Mutations in a minibinder against ribosomal protein uL29

The target was large ribosomal subunit protein uL29 from the Terrabacteria group.

Target sequence: MNAREIREKSNEEILDEIEDLKEALFKLRLQKSSGQLENENVIKQTRHDIARCNTVLRERQLANEQVAEKGSSDA

Starting binder sequence: DEYDEEEEDELYTKGFQIIHLASRAGDPELAVKRILEEGISPEGIEKFSDEFAKDYLEDYGDDSEESIEKLKKLIKLIVKRVKELQNQ

Backbone model:
């Protein structure tokens, strides 16, 4: 999942995605500790997706602060 | 693996945001400040710099070797600046 796809999502959808990714990461680590994980790169990719989501949220936080200063809540 | 996995997760997420601040947001000085404020390991950022550069640029469809090397150099400069301020 790339930043473009993430930017199409709402903040709530992104937060839900982060929670899903954290759950997936936990399950992958259980598989690793039990010796069932063949490809440890999946753990890295999952961490990458989480970081990507958080970066998009941060970009929106900055933009939202600028909009809030203009009183956009009235629009 | 006592604390490494969770520490690596946070390091990766924060490092990715640091790279974004320094590169596409165009504010490397804010990136330096963020590392200091959050207590992020500059050694950890440097250790993962190749992975950060590659993964970050893939998100923007620009993963040429030239772009990766430029971003790695930017990361090294940020780490150097952080270390300088830590020694003050």
């Amino acid at each position: 999942m790339n930043a473009r796809e993430i930017r199409e999502k709402s903040n709530e959808e992104i937060l839900d995605e982060i929670e899903d990714l954290k759950e997936a990461l936990f399950k992958l680590r259980l598989q690793k500790s039990s010796g069932q994980l063949e490809n440890e790169n999946v753990i890295k990719q999952t961490r990458h997706d989480i970081a990507r989501c958080n970066t998009v949220l941060r970009e929106r936080q900055l933009a939202n602060e600028q909009v809030a200063e203009k009183g956009s809540s009235d629009a | 693996d006592e604390y490494d996995e969770e520490e690596e997760d946070e390091l990766y997420t924060k490092g990715f945001q640091i790279i974004h601040l320094a590169s596409r947001a165009g504010d490397p000085e804010l990136a330096v400040k963020r590392i200091l404020e959050e207590g992020i390991s500059p050694e950890g950022i440097e250790k993962f710099s190749d992975e950060f550069a590659k993964d970050y640029l893939e998100d923007y469809g620009d993963d040429s070797e030239e772009s990766i090397e430029k971003l790695k150099k930017l990361i090294k400069l940020i780490v150097k600046r952080v270390k300088e301020l830590q020694n003050q």

All structures and binding effects described here were computed, and none was measured.

Step 1. T13I + Q17A was predicted to improve binding over the starting design. In the binder's first helix, Thr13 had rested against the target's Asn54, and Ile13 extended that contact to Ile50 and Ala51. Gln17 had only grazed the target's Asn54, Thr55 and Arg58, whereas Ala17 settled against Thr55. Binder Glu51 also gained a salt bridge to target Arg47. Closer nonpolar packing probably helped, though the two mutations could not be credited separately. This design became the reference.

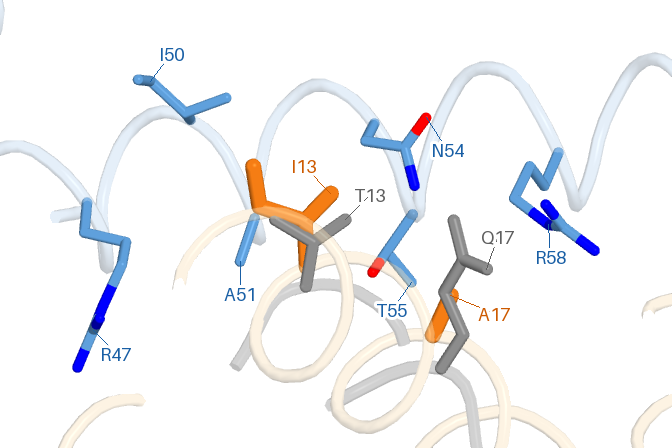
T13I + Q17A, with old side chains in gray, new ones in orange and target residues, including Ile50, Ala51, Asn54 and Thr55, in blue. Only one of the repeated predictions is pictured each time, with dashes for its possible hydrogen bonds; only those that persist from model to model count as bonds in the text.

Step 2. E8W + I13Q gave a predicted loss. Trp8 lay against the target's Arg47, which Glu8 had hardly reached. Gln13 kept the contacts with target Ile50 and Ala51 and formed hydrogen bonds to Asn54 and the Ala51 backbone. However, binder Ala17 lost Thr55, and binder Glu51 lost its salt bridge. The new hydrogen bonds may not have repaid the cost of burying a polar group. Neither mutation was kept.

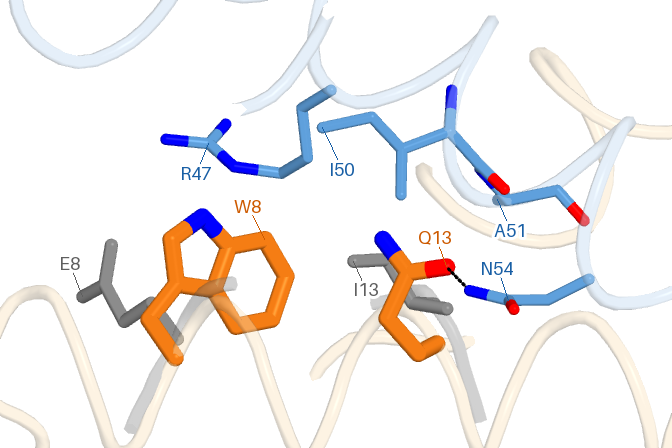
E8W + I13Q beside target Arg47, Ile50, Ala51 and Asn54.

Step 3. R24E + A31G ranked worse than the reference and was dropped. Neither binder position touched the target consistently before or after, so the contacts did not explain the result. Glycine tends to destabilize helices, and it may have done so in the binder's second helix.

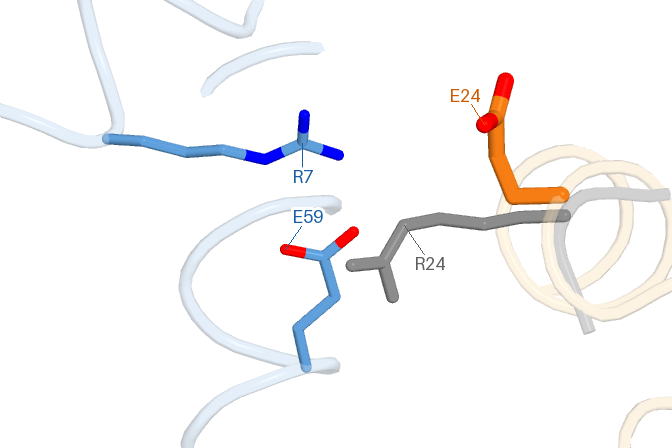
R24E, shown with target Arg7 and Glu59.

Step 4. With E8Y + Y12D, predicted affinity decreased. Tyr12 had lain across the target's Arg47, His48 and Ala51. Asp12 formed a salt bridge to Arg47 and a hydrogen bond to His48 but gave up Ala51, while Tyr8 leaned on Arg47. Three other binder contacts disappeared: Ile13 with Asn54, Ala17 with Thr55 and Glu51 with Arg47. A short charged side chain appeared to be a poor substitute for the broad ring, although Tyr8 could have shared the blame. The reference stayed.

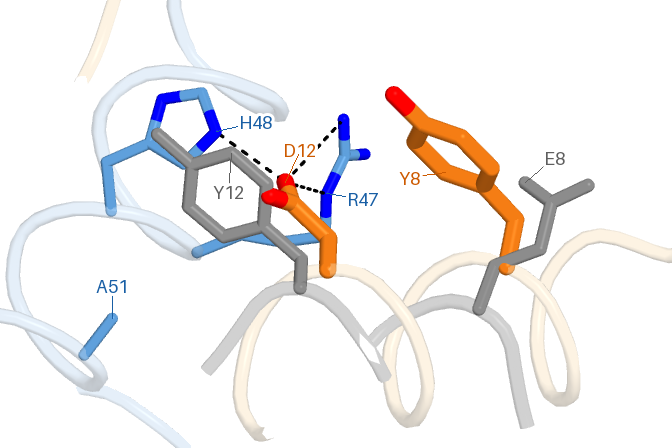
E8Y + Y12D near target Arg47, His48 and Ala51.

Step 5. R34K left predicted binding essentially unchanged. Arg34, in the binder's second helix, had skimmed the target's Leu62 and Glu65, and Lys34 made similarly faint contacts with these and with Arg58. The swap preserved both the positive charge and the loose fit, and it was not adopted.

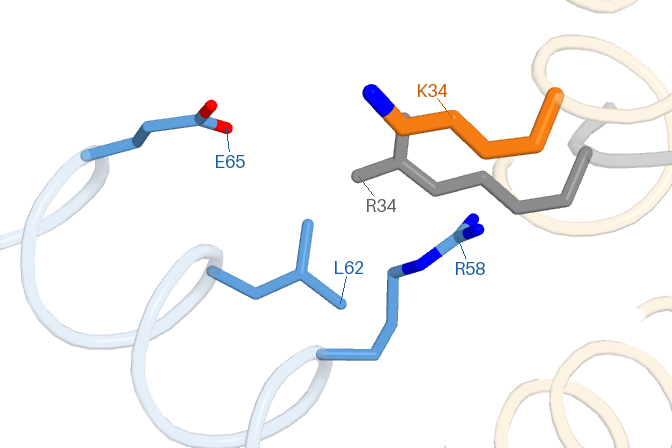
R34K with target Arg58, Leu62 and Glu65.

Step 6. The I13E + H20V variant was expected to be a weaker binder. Glu13 hydrogen-bonded to the target's Asn54 and still touched Ile50, but no longer covered Ala51. Val20 retained the contact with target Thr55 while losing the packing and hydrogen bond that His20 had made with Glu59. Either change could have been responsible, but as in step 2, a polar residue at position 13 accompanied a predicted loss. Both were discarded.

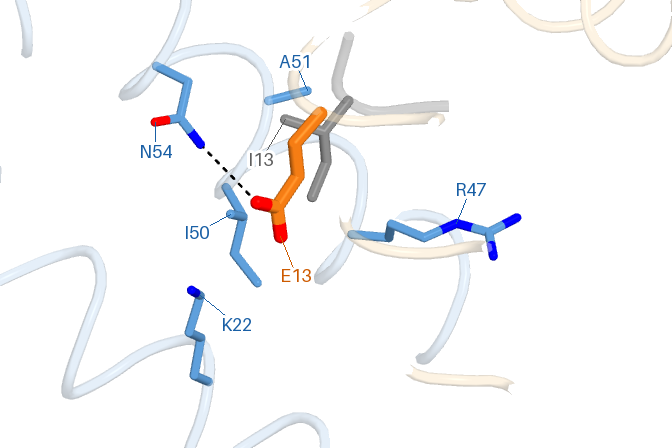
I13E among target residues including Ile50, Ala51 and Asn54.

Step 7. Y12Q + I13V produced a large predicted loss and was set aside. Binder Tyr12 and Ile13 had together covered the target's helix from Arg47 to Asn54. The variant could not be placed reliably on the target, so its contacts were unknown. Removing the ring and shortening its neighbor plausibly stripped too much from the center of the interface.

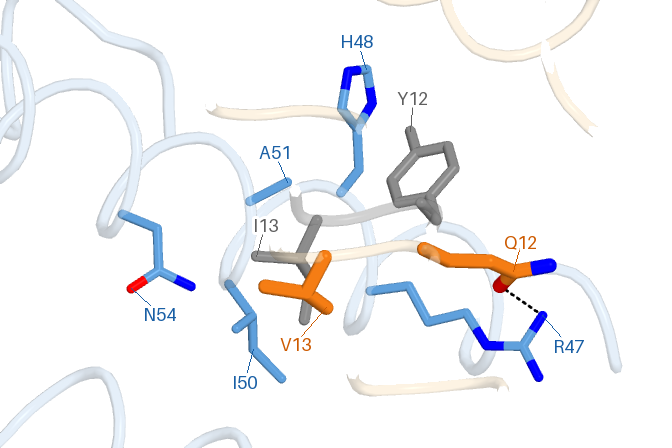
Y12Q + I13V, with target Arg47, His48, Ile50, Ala51 and Asn54.

Step 8. A17R was predicted to impair binding. Ala17 had fitted against the target's Thr55, whereas Arg17 lay against Arg58, bringing two positive charges together. Repulsion and the loss of the compact fit were the likely costs. The reference kept alanine.

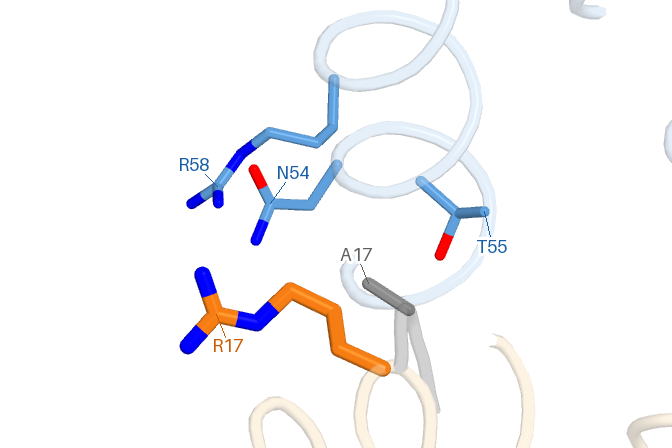
A17R next to target Asn54, Thr55 and Arg58.

Step 9. Predicted affinity fell with E8D + F16M. Asp8, like Glu8, was only marginally in contact with the target's Arg47. The clearer change was at binder position 16, where phenylalanine had spanned target His48, Ala51 and Arg52, and methionine reached only Ala51. This suggested that a flexible chain could not replace the flat aromatic surface, though F16M was not tested alone. The pair was not retained.

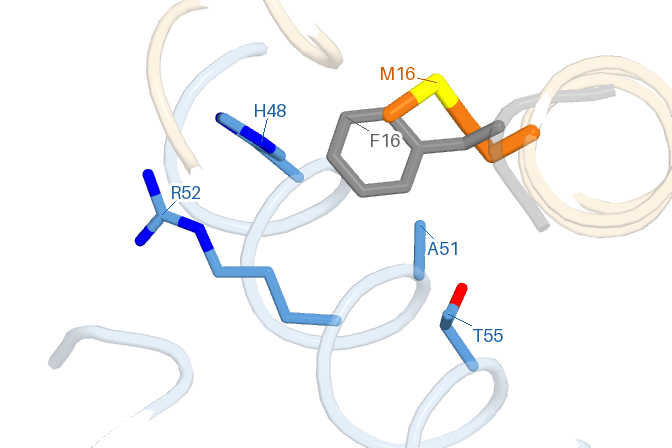
F16M facing target His48, Ala51, Arg52 and Thr55.

Step 10. Y12F + R24L ranked far worse and was not carried forward. No trustworthy bound arrangement emerged. Phenylalanine lacks only the hydroxyl of Tyr12, which had sat against the target's Arg47, His48 and Ala51, while binder Arg24 had made no persistent contact. The earlier contacts did not account for so large an effect, and either mutation could have caused it.

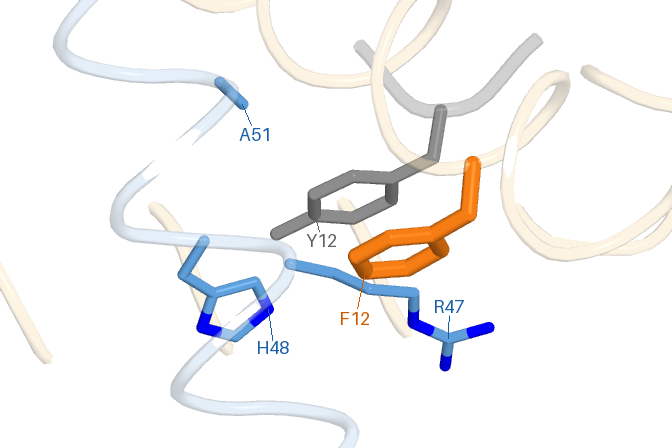
Y12F with target Arg47, His48 and Ala51.

Step 11. D59Q alone caused a large predicted loss. Asp59, in the binder's third helix, had hydrogen-bonded to the target's His48 and had both packed and formed a salt bridge with Arg52. With glutamine, the complex could not be modelled with confidence. The short, negatively charged side chain therefore seemed to be an anchor that a longer, neutral amide could not replace. Asp59 remained.

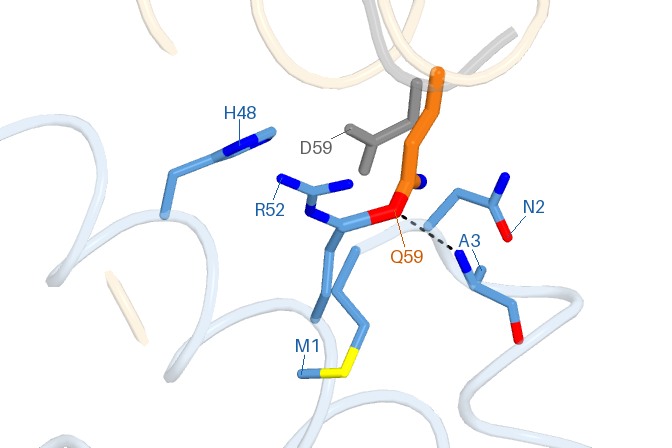
D59Q, with target His48, Arg52 and the N-terminal Met1, Asn2 and Ala3.

Step 12. I13A + E84K was expected to be a much weaker binder, and its position on the target was uncertain. Alanine removed most of the side chain that had covered target Ile50, Ala51 and Asn54. Glu84, in the binder's fourth helix, had had no regular target partner. Lost packing was the more direct explanation, although the charge reversal could also have mattered on a binder facing so many arginines. The reference was unchanged.

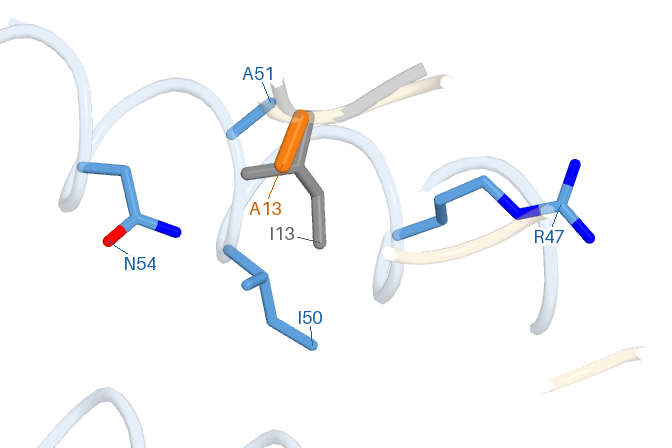
I13A opposite target Arg47, Ile50, Ala51 and Asn54.

Step 13. R34L gave a predicted gain and became the reference. Arg34 had brushed the target's Leu62 and Glu65, and Leu34 only brushed Arg58, so added packing was not evident at this step. Since lysine had made no appreciable difference, the benefit may have come from removing a positive charge near target Arg58.

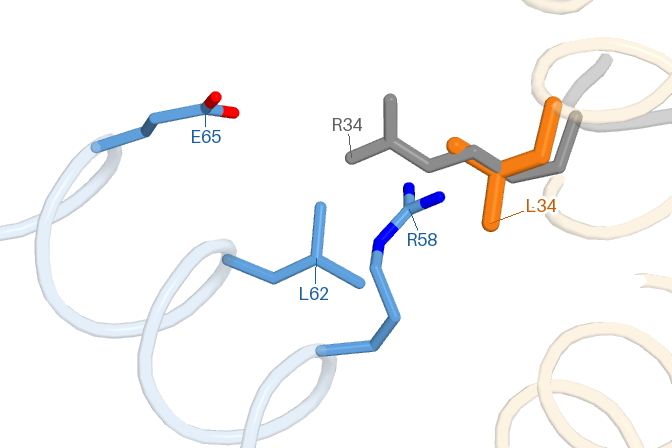
R34L near target Arg58, Leu62 and Glu65.

Step 14. For A17I + F48Y, predicted affinity decreased. Ile17 touched the target's Asn54 and Arg58 as well as Thr55, while binder Tyr48 lost the faint contact of Phe48 with Arg47. Elsewhere in the binder, Ile13 traded Asn54 for Arg47, Tyr60 reached target Arg7, and Glu5 lost its packing and salt bridge with target Arg29. Extra bulk at position 17 may have shifted the helix, in keeping with step 8, but Tyr48 could not be excluded. Neither mutation was adopted.

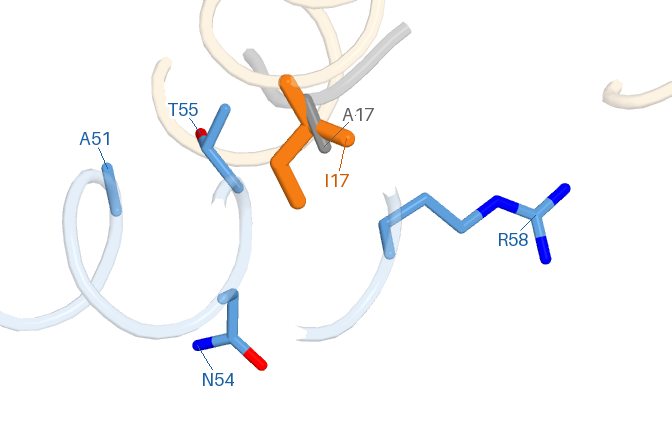
A17I against target Ala51, Asn54, Thr55 and Arg58.

Step 15. H20T + E38D ranked better and was carried forward. In this reference, binder His20 touched only the target's Thr55, and Thr20 did the same. Asp38, in the binder's second helix, preserved the salt bridge that Glu38 had made with target Arg58. The partners were thus unchanged and did not explain the result. Shorter side chains may have made the same contacts with less loss of flexibility.

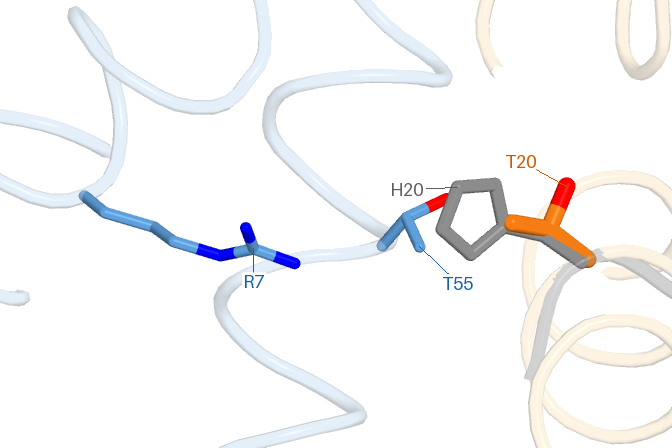
H20T, shown with target Arg7 and Thr55.

Step 16. D1S + L21I was predicted to improve binding and was kept. Position 1, at the binder's N-terminus, had no lasting target contact in either form. Leu21 had lain against the target's Thr55, Arg58 and Glu59, and Ile21 exchanged Thr55 for Leu62. Binder Tyr12 regained contact with His48, and binder Tyr60 formed a hydrogen bond to Arg7. The nonpolar pairing with Leu62 was a plausible contributor, though it was not isolated from D1S.

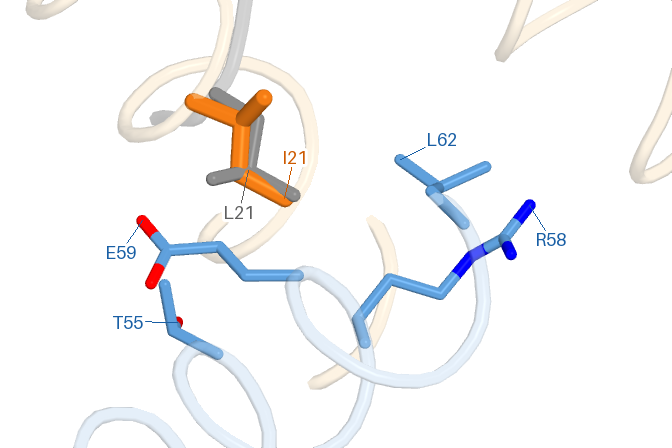
L21I with target Thr55, Arg58, Glu59 and Leu62.

The design from step 16 was the best overall. It carried D1S + T13I + Q17A + H20T + L21I + R34L + E38D, had a confidently modelled interface and ranked far better than the starting design.

Final binder sequence: SEYDEEEEDELYIKGFAIITIASRAGDPELAVKLILEDGISPEGIEKFSDEFAKDYLEDYGDDSEESIEKLKKLIKLIVKRVKELQNQ

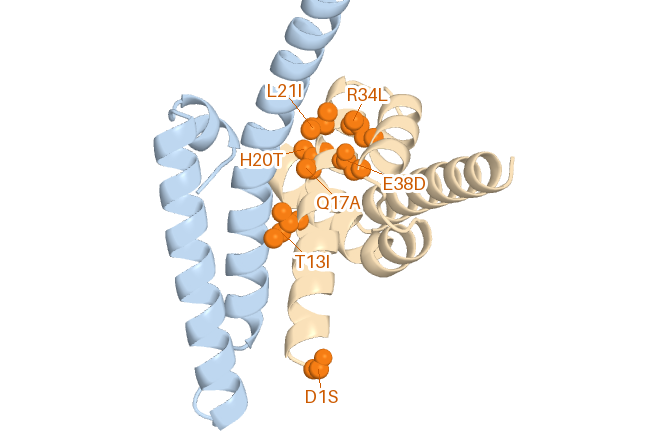
The final complex, with the target in pale blue, the binder in pale orange and side chains that differ from the start as orange spheres.

The predictions favored a binder that laid aromatic and aliphatic side chains along the target's helix from Arg47 to Leu62. Binder Tyr12 and Phe16 covered His48 and Ala51, and Ile13 covered Ile50, Ala51 and Asn54. Compact Ala17 and Thr20 suited target Thr55, while Ile21 and Leu34 met Leu62 in the final model. Around this strip, acidic binder residues paired with the target's arginines: Asp9 with Arg29 and Arg47, Glu51 with Arg47, Asp38 with Arg58, and Glu58 and Asp59 with Arg52. Asp59 also hydrogen-bonded to His48 and had the clearest single-mutation support.

The predictions argued against neutralizing binder Asp59 and against placing positive charge near target Arg58. With less certainty, because the mutations came in pairs, they also disfavored replacing Tyr12 or Phe16, making position 13 smaller or polar, and adding bulk at position 17. New hydrogen bonds and salt bridges did not rescue variants that gave up this central packing.